The target is a PIN domain-containing protein from Verrucomicrobiales, possibly a single domain of it: MFVILDTNHYREMLLGTPLGDGLTARMQEREADVFTSIVTVQEITQGWTSEINRRKSGRDQIKAYAQFENAIHDFADITILPFDQEAAEEFHRLEKLRIRIGTMDLKIAAIASSHDALLLSRNLVDFQQVPGLRVENWLD

The starting design is a 66-residue helical minibinder: MSEEARRLVEELIEIADRYARHKKVKLVKMMLEHLRRGDTGTMAELERLQEKLEKYVREAIAEEAQ

Predicted complex (target, then binder):
């Protein structure tokens, strides 16, 4: 089966927390092939650039830059799904339904739906509003 | 990655390209391209992906025969 990690699932897997270990075991049991999306990469990158920008001096930014560098290296270890023509067409279709979720989440949903893949997210309340999207929470 | 693994990943990508209109084949192709780009695939991982690719290519062929 094909699964797409959102930010929470990706981070727990990388950190090897007890929840992340449970997620990894479940992915192995299900023989899952694991992806994330370019929108998740965008979200993580924006988080680090915002953290850096909140600091007023270069000395206070050292840790944030180091963590950003580590995040860039970590992305090399996972297959990242693009926001391609098929995802953009699905995003346009979903926009017409006026689903009340954030734009980045709707793009993630569009990528997942365009591949007929299972989205892994804690945010079931939002993603279950998207018709035809398969979403599950494997952390809780 | 070994020279044997490099040859296998190239062969699998060529097969996947022929059927990449099929969603599951497209995803396997993306995984193979990721491994090629990073030069990181093991023979065991590529053999597992080969089995998946063969399954999904059979599904794609069956769907086109309708």
């Amino acid at each position: 089966m094909f699964v797409i990690l959102d930010t929470n699932h990706y981070r727990e897997m990388l950190l090897g927390t007890p929840l992340g270990d449970g997620l990894t075991a479940r992915m192995q049991e299900r023989e899952a092939d694991v992806f994330t999306s370019i929108v998740t990469v965008q979200e993580i990158t924006q988080g680090w650039t915002s953290e850096i920008n909140r600091r007023k001096s270069g000395r206070d930014q050292i840790k944030a830059y180091a963590q950003f560098e580590n995040a860039i290296h970590d992305f090399a270890d996972i297959t990242i799904l693009p926001f391609d023509q098929e995802a953009a067409e699905e995003f346009h279709r979903l926009e017409k339904l006026r689903i009340r979720i954030g734009t980045m989440d709707l793009k993630i949903a569009a990528i997942a739906s365009s591949h007929d893949a299972l989205l892994l997210s804690r945010n079931l309340v939002d993603f279950q509003q998207v018709p035809g999207l398969r979403v599950e929470n494997w952390l809780d | 990655m070994s020279e044997e693994a490099r040859r296998l990943v190239e062969e699998l990508i060529e097969i996947a390209d022929r059927y990449a209109r099929h969603k599951k084949v497209k995803l396997v192709k993306m995984m193979l391209e990721h491994l090629r780009r990073g030069d990181t695939g093991t023979m065991a991982e590529l053999e597992r992906l080969q089995e998946k690719l063969e399954k999904y290519v059979r599904e794609a062929i069956a769907e086109e025969a309708q």

The target's site combines strand residues (Phe2, Asp33, Phe35), a stretch from Ala76 to Glu86, and an edge around His115. The binder meets it with its second helix, supported by its third. All structures and binding outcomes here are computed, not measured.

After H34Y+K52Q, the binder is predicted to hold the target far more loosely than the starting design does. Binder Tyr34 still touches target Ile78 and Thr79, but its backbone hydrogen bond moves from Ala76 to Ile80. Binder Gln52 offers target Asp33 a hydrogen bond in place of a salt bridge. Either shift could be costly.

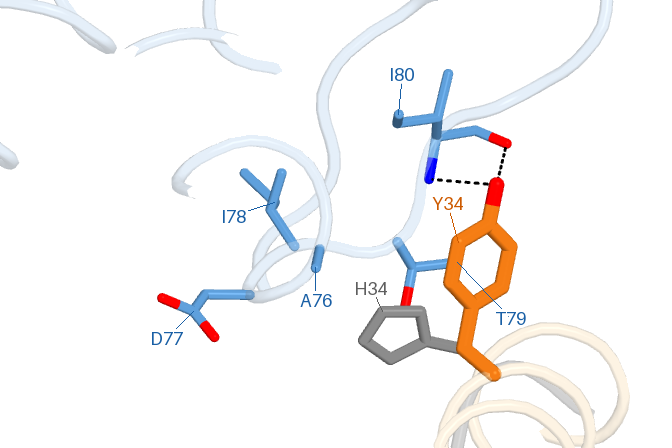
H34Y with target Ala76 to Ile80; close-ups show old side chains gray, new ones orange and target residues blue. These views use one predicted model apiece and draw its polar contacts as dashes; only those that persist from model to model count as bonds in the text.

In round two, K23R+L27V+M30Q renders the binder much less sticky in the prediction, with no reliable pose. Binder Leu27 normally lies against target Phe2, Phe35, Leu81 and His115, and valine may be too short to span them. Glutamine also makes the binder's contact with target Pro82 more polar.

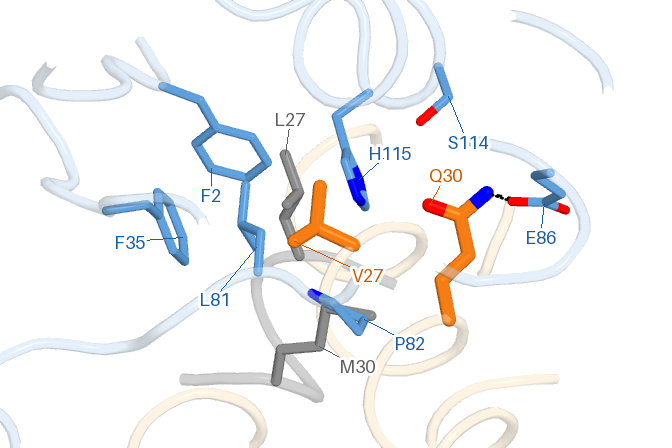
L27V and M30Q with target Phe2, Phe35, Leu81, Pro82 and His115.

K23M+R48Y+Y56S seems, by computation, to hurt binding badly, and the binder's placement becomes uncertain. The replaced residues rest on target His115, pair with Asp33 and cover Phe2, respectively, so separate parts of the site are disturbed together.

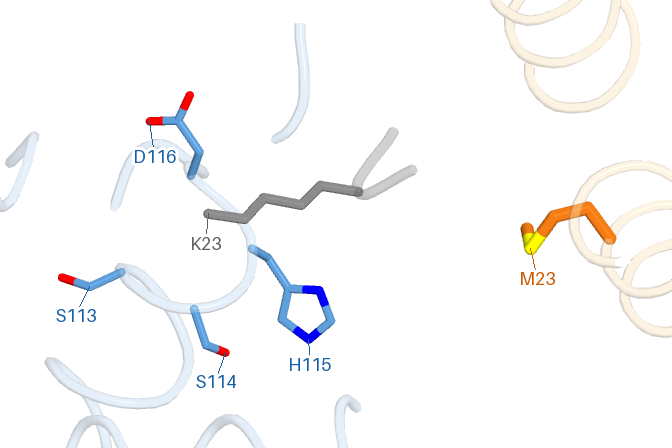
K23M overlaid on the earlier pose, with target Ser113 to Asp116.

The binder with K23N+V28H is expected to underperform the starting design by a wide margin, and has no dependable pose. Asparagine shortens the side chain beside target His115, while histidine replaces a nonpolar contact with target Phe2. The contacts do not reveal which matters more.

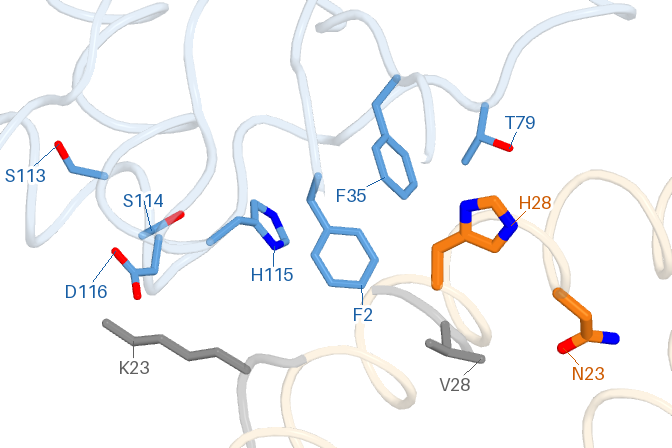
V28H and K23N with target Phe2, Phe35 and His115.

With K23H+H34T, the modelled grip is looser than at the start. Binder His23 hydrogen-bonds to the backbone of target Ser114, and binder Thr34 to target Thr79. However, position 34 loses Ala76 and Ile78, and neither binder residue 23 nor Met30 now lies against target His115. The new bonds apparently do not repay the lost packing.

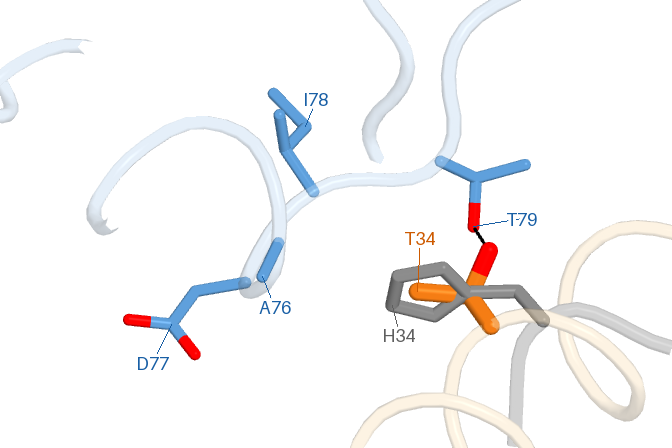
H34T with target Ala76 to Thr79.

Round six, K24S+L27F+K52M, leaves the binder far less sticky by prediction, without a credible pose. Phenylalanine may crowd the patch that binder Leu27 fits, serine has less reach toward target Phe2, and methionine cannot form a salt bridge with target Asp33.

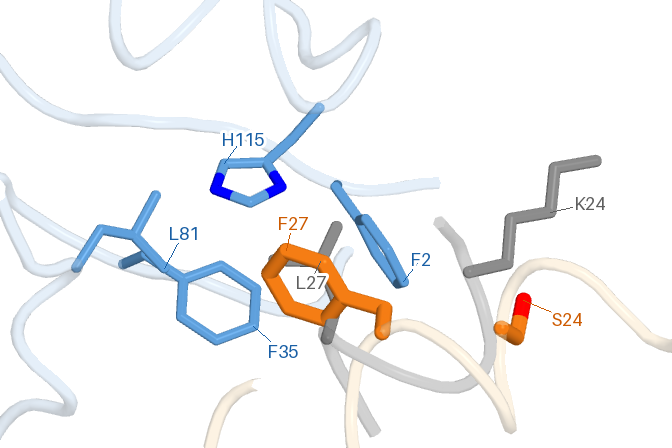
L27F and K24S with target Phe2, Phe35, Leu81 and His115.

M30Y+E51R appears to help predicted binding, and this variant becomes the best design so far. Binder Tyr30 keeps methionine's contacts with target Pro82 and His115, adds Leu81, and hydrogen-bonds to Asp84. A ring tipped with a hydroxyl suits this border between nonpolar and acidic surface. Binder position 51 makes no lasting contact before or after, though its new positive charge may contribute near an acidic site.

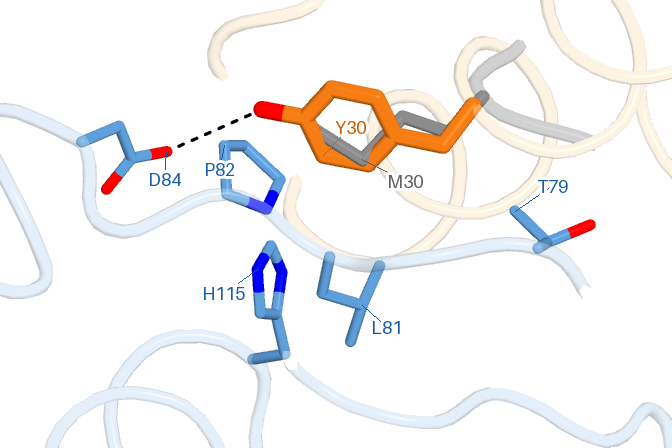
M30Y with target Leu81, Pro82, Asp84 and His115.

The binder with D17E+V28Y+H34R is predicted to outbind the best design so far, and all three changes are kept. Where binder Val28 only grazes target Phe2, Tyr28 lies against Phe2 and Asp33 and hydrogen-bonds to the latter. Binder Arg34 gives up histidine's bond to the target backbone, by now at Ile78, but stretches along Asp77 to Thr79 and bonds to Thr79. Binder position 17, on the first helix, stays out of steady contact.

Nearby, binder Lys24 and Lys52 gain bonds to the target backbone and Met31 reaches target Thr79, while Tyr30 leaves target His115. Broader coverage probably explains the gain, although no single change can be credited.

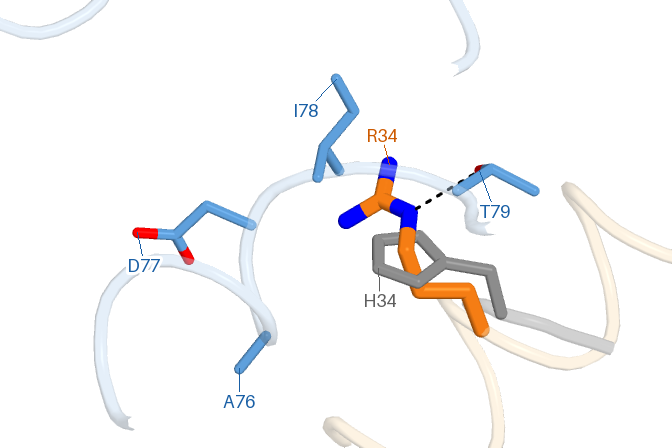
H34R with target Ala76 to Thr79.

After L27Y+R48K, the computed hold is much looser than that of the best design so far, and no pose is trustworthy. Lysine preserves the charge facing target Asp33, albeit with shorter reach. The likelier problem is tyrosine, which brings bulk and a hydroxyl into the largely nonpolar patch between target Phe2, Phe35 and Leu81.

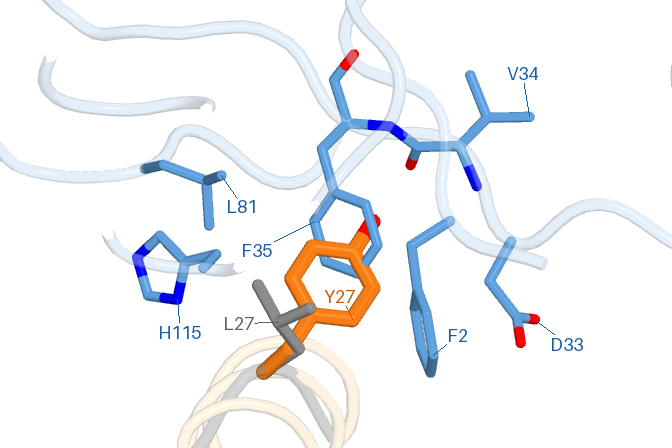
L27Y overlaid on the earlier pose, with target Phe2, Phe35, Leu81 and His115.

In round ten, L27E+M31Q+R34E sharply reduces predicted stickiness and leaves the binding mode unresolved. Binder Leu27 and Met31 both cover target Phe35, and polar replacements would be costly to bury there. Glutamate at 34 also sets a negative charge near target Asp77.

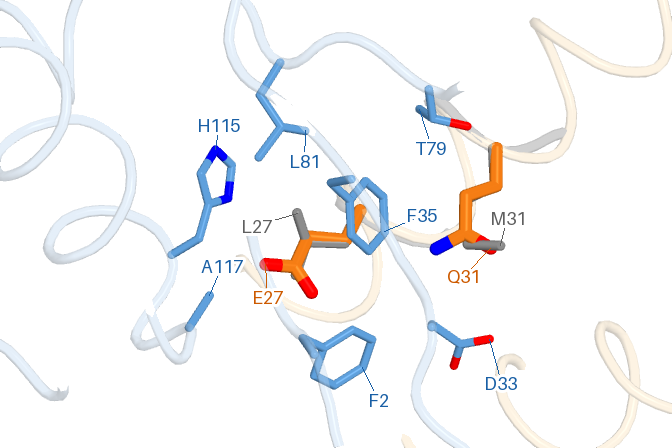
L27E and M31Q overlaid on the earlier pose, with target Phe2, Asp33, Phe35 and Leu81.

K23L+K24R+Y28M seems to hurt binding in the model. Binder Arg24 trades lysine's backbone bonds for a salt bridge with target Asp116, while Leu23 keeps target His115 but loses Ser114. Binder Met28 retains target Phe2 but loses tyrosine's packing and hydrogen bond at Asp33. These losses plausibly outweigh the new bridge.

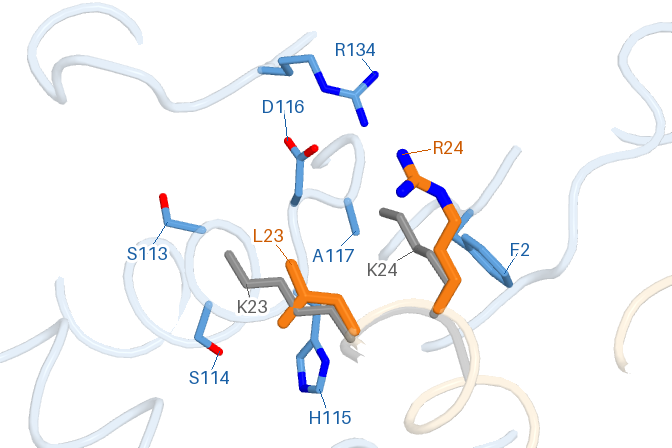
K24R and K23L with target Phe2, His115, Asp116 and Arg134.

The binder with K23E+M31F+Y56E is predicted to fall far short of the best design so far, and finds no convincing pose. The glutamates add negative charge against an acidic site, replacing residues that touch target Ser114, His115 and Phe2. A rigid phenylalanine may also fit less readily than methionine among target Asp33, Phe35 and Thr79.

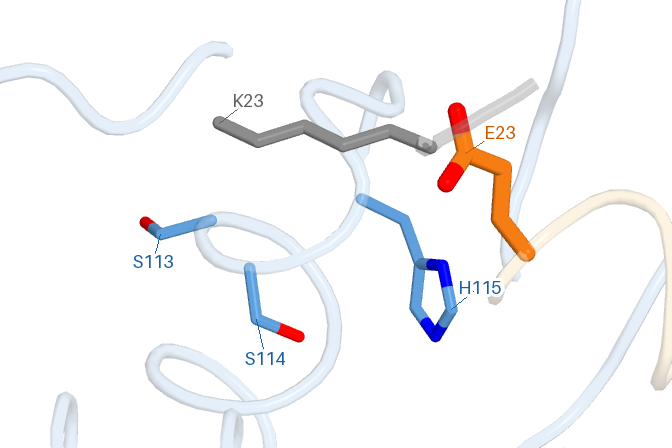
K23E overlaid on the earlier pose, with target Ser113 to His115.

With K23D+K26Y+K52R, the binder is expected to hold on far more weakly, and its position is uncertain. Tyrosine cannot replace the salt bridges from binder Lys26 to target Asp84 and Glu86, and aspartate reverses the charge beside target His115. Arginine at 52 at least preserves the charge facing target Asp33.

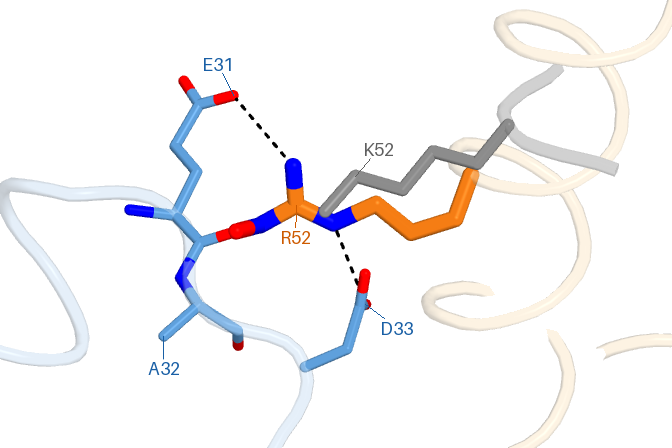
K52R with target Glu31 to Asp33.

Round fourteen, K24I+Y28S, makes the modelled binder much less sticky, with no settled pose. Both replaced residues touch target Phe2. Serine is too small to bridge Phe2 and Asp33 as tyrosine does, and branched isoleucine may fit awkwardly where lysine reaches the backbone of target His115 and Asp116.

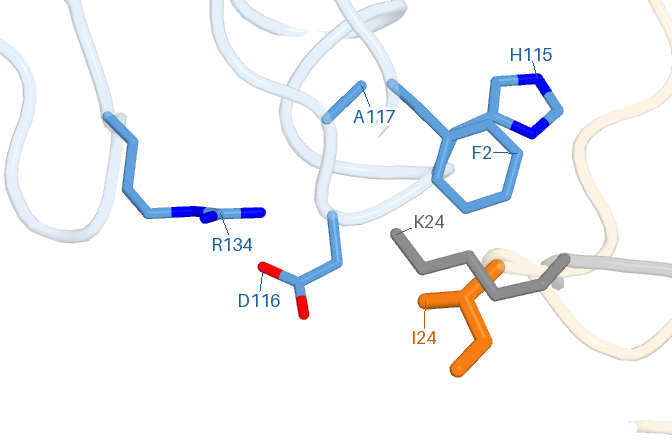
K24I overlaid on the earlier pose, with target Phe2, His115, Asp116 and Arg134.

K24E+K26V+M31H appears very harmful to predicted binding and yields no reliable placement. Valine removes the charge that pairs with target Asp84 and Glu86, histidine puts a polar ring against target Phe35, and glutamate could repel target Asp116.

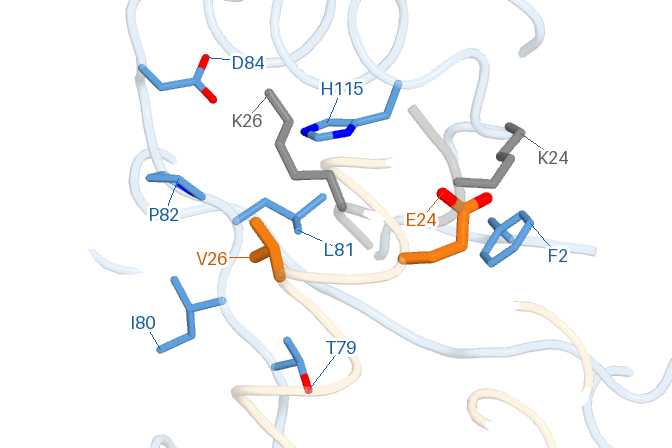
K24E and K26V overlaid on the earlier pose, with target Phe2, Asp84 and His115.

The binder with K24A+L46A+R48Y is computed to outbind the best design so far, and these changes are retained. Binder Ala24 still touches target Phe2. It gives up lysine's backbone bonds, but also removes a positive charge near target Arg134. That relief cannot be the whole story, since other uncharged residues here appear in weaker variants. Binder Tyr48 replaces a salt bridge to target Asp33 with packing and a hydrogen bond, and position 46 has no steady contact either way.

Binder Arg34 gains a bond to the backbone of target Ala76, while Lys52 and Tyr56 lose their contacts. R48Y also occurs in round three, so its effect depends on its context or is masked there by the other changes.

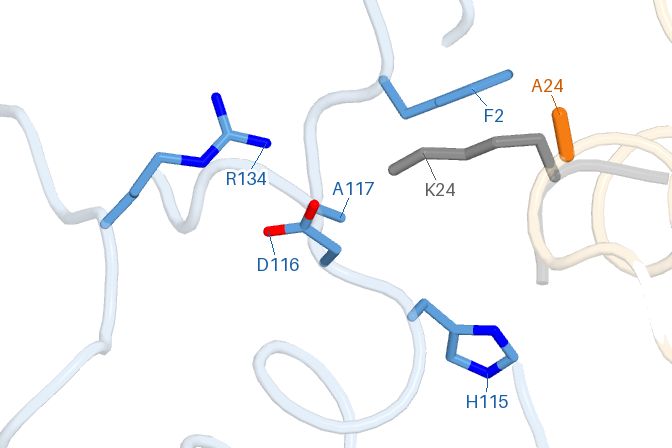
K24A with target Phe2, His115, Asp116 and Arg134.

This design is the best overall, with a confidently modelled interface and predicted binding far stronger than at the start. It carries D17E+K24A+V28Y+M30Y+H34R+L46A+R48Y+E51R: MSEEARRLVEELIEIAERYARHKAVKLYKYMLERLRRGDTGTMAEAEYLQRKLEKYVREAIAEEAQ

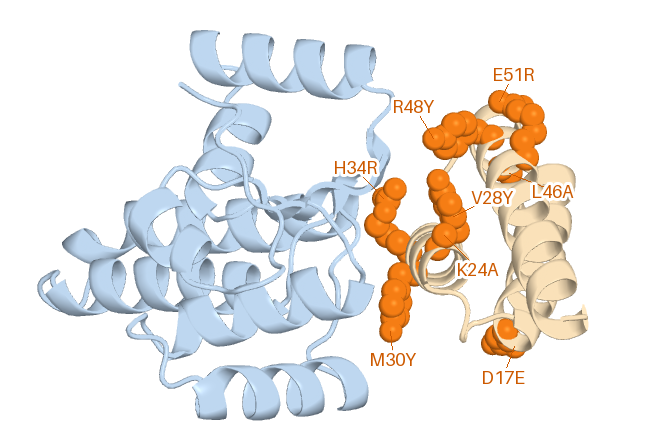
The final complex, with the target pale blue, the binder pale orange and changed side chains as orange spheres.

The predictions favor a nonpolar center on the binder's second helix: Leu27 against target Phe2, Phe35, Leu81 and His115, with flexible Met31 beside it. Around that center they favor tyrosines, at 30 over target Leu81 and Pro82, and at 28 and 48, where both pack against and hydrogen-bond to target Asp33. Long basic side chains suit the edges, with binder Lys26 pairing with target Asp84 and Glu86, and Arg34 running along target Ala76 to Thr79. A small alanine suffices at binder position 24.

The predictions disfavor smaller, aromatic or charged replacements for binder Leu27, polar or bulkier ones for Met31, loss of the charge at 26, and new acidic residues facing the site. Binder Lys23 is also prudent to keep, since every variant replacing it is predicted to bind more weakly, although it makes no steady contact in the final model. Because every round combines changes, these preferences remain inferences about individual positions.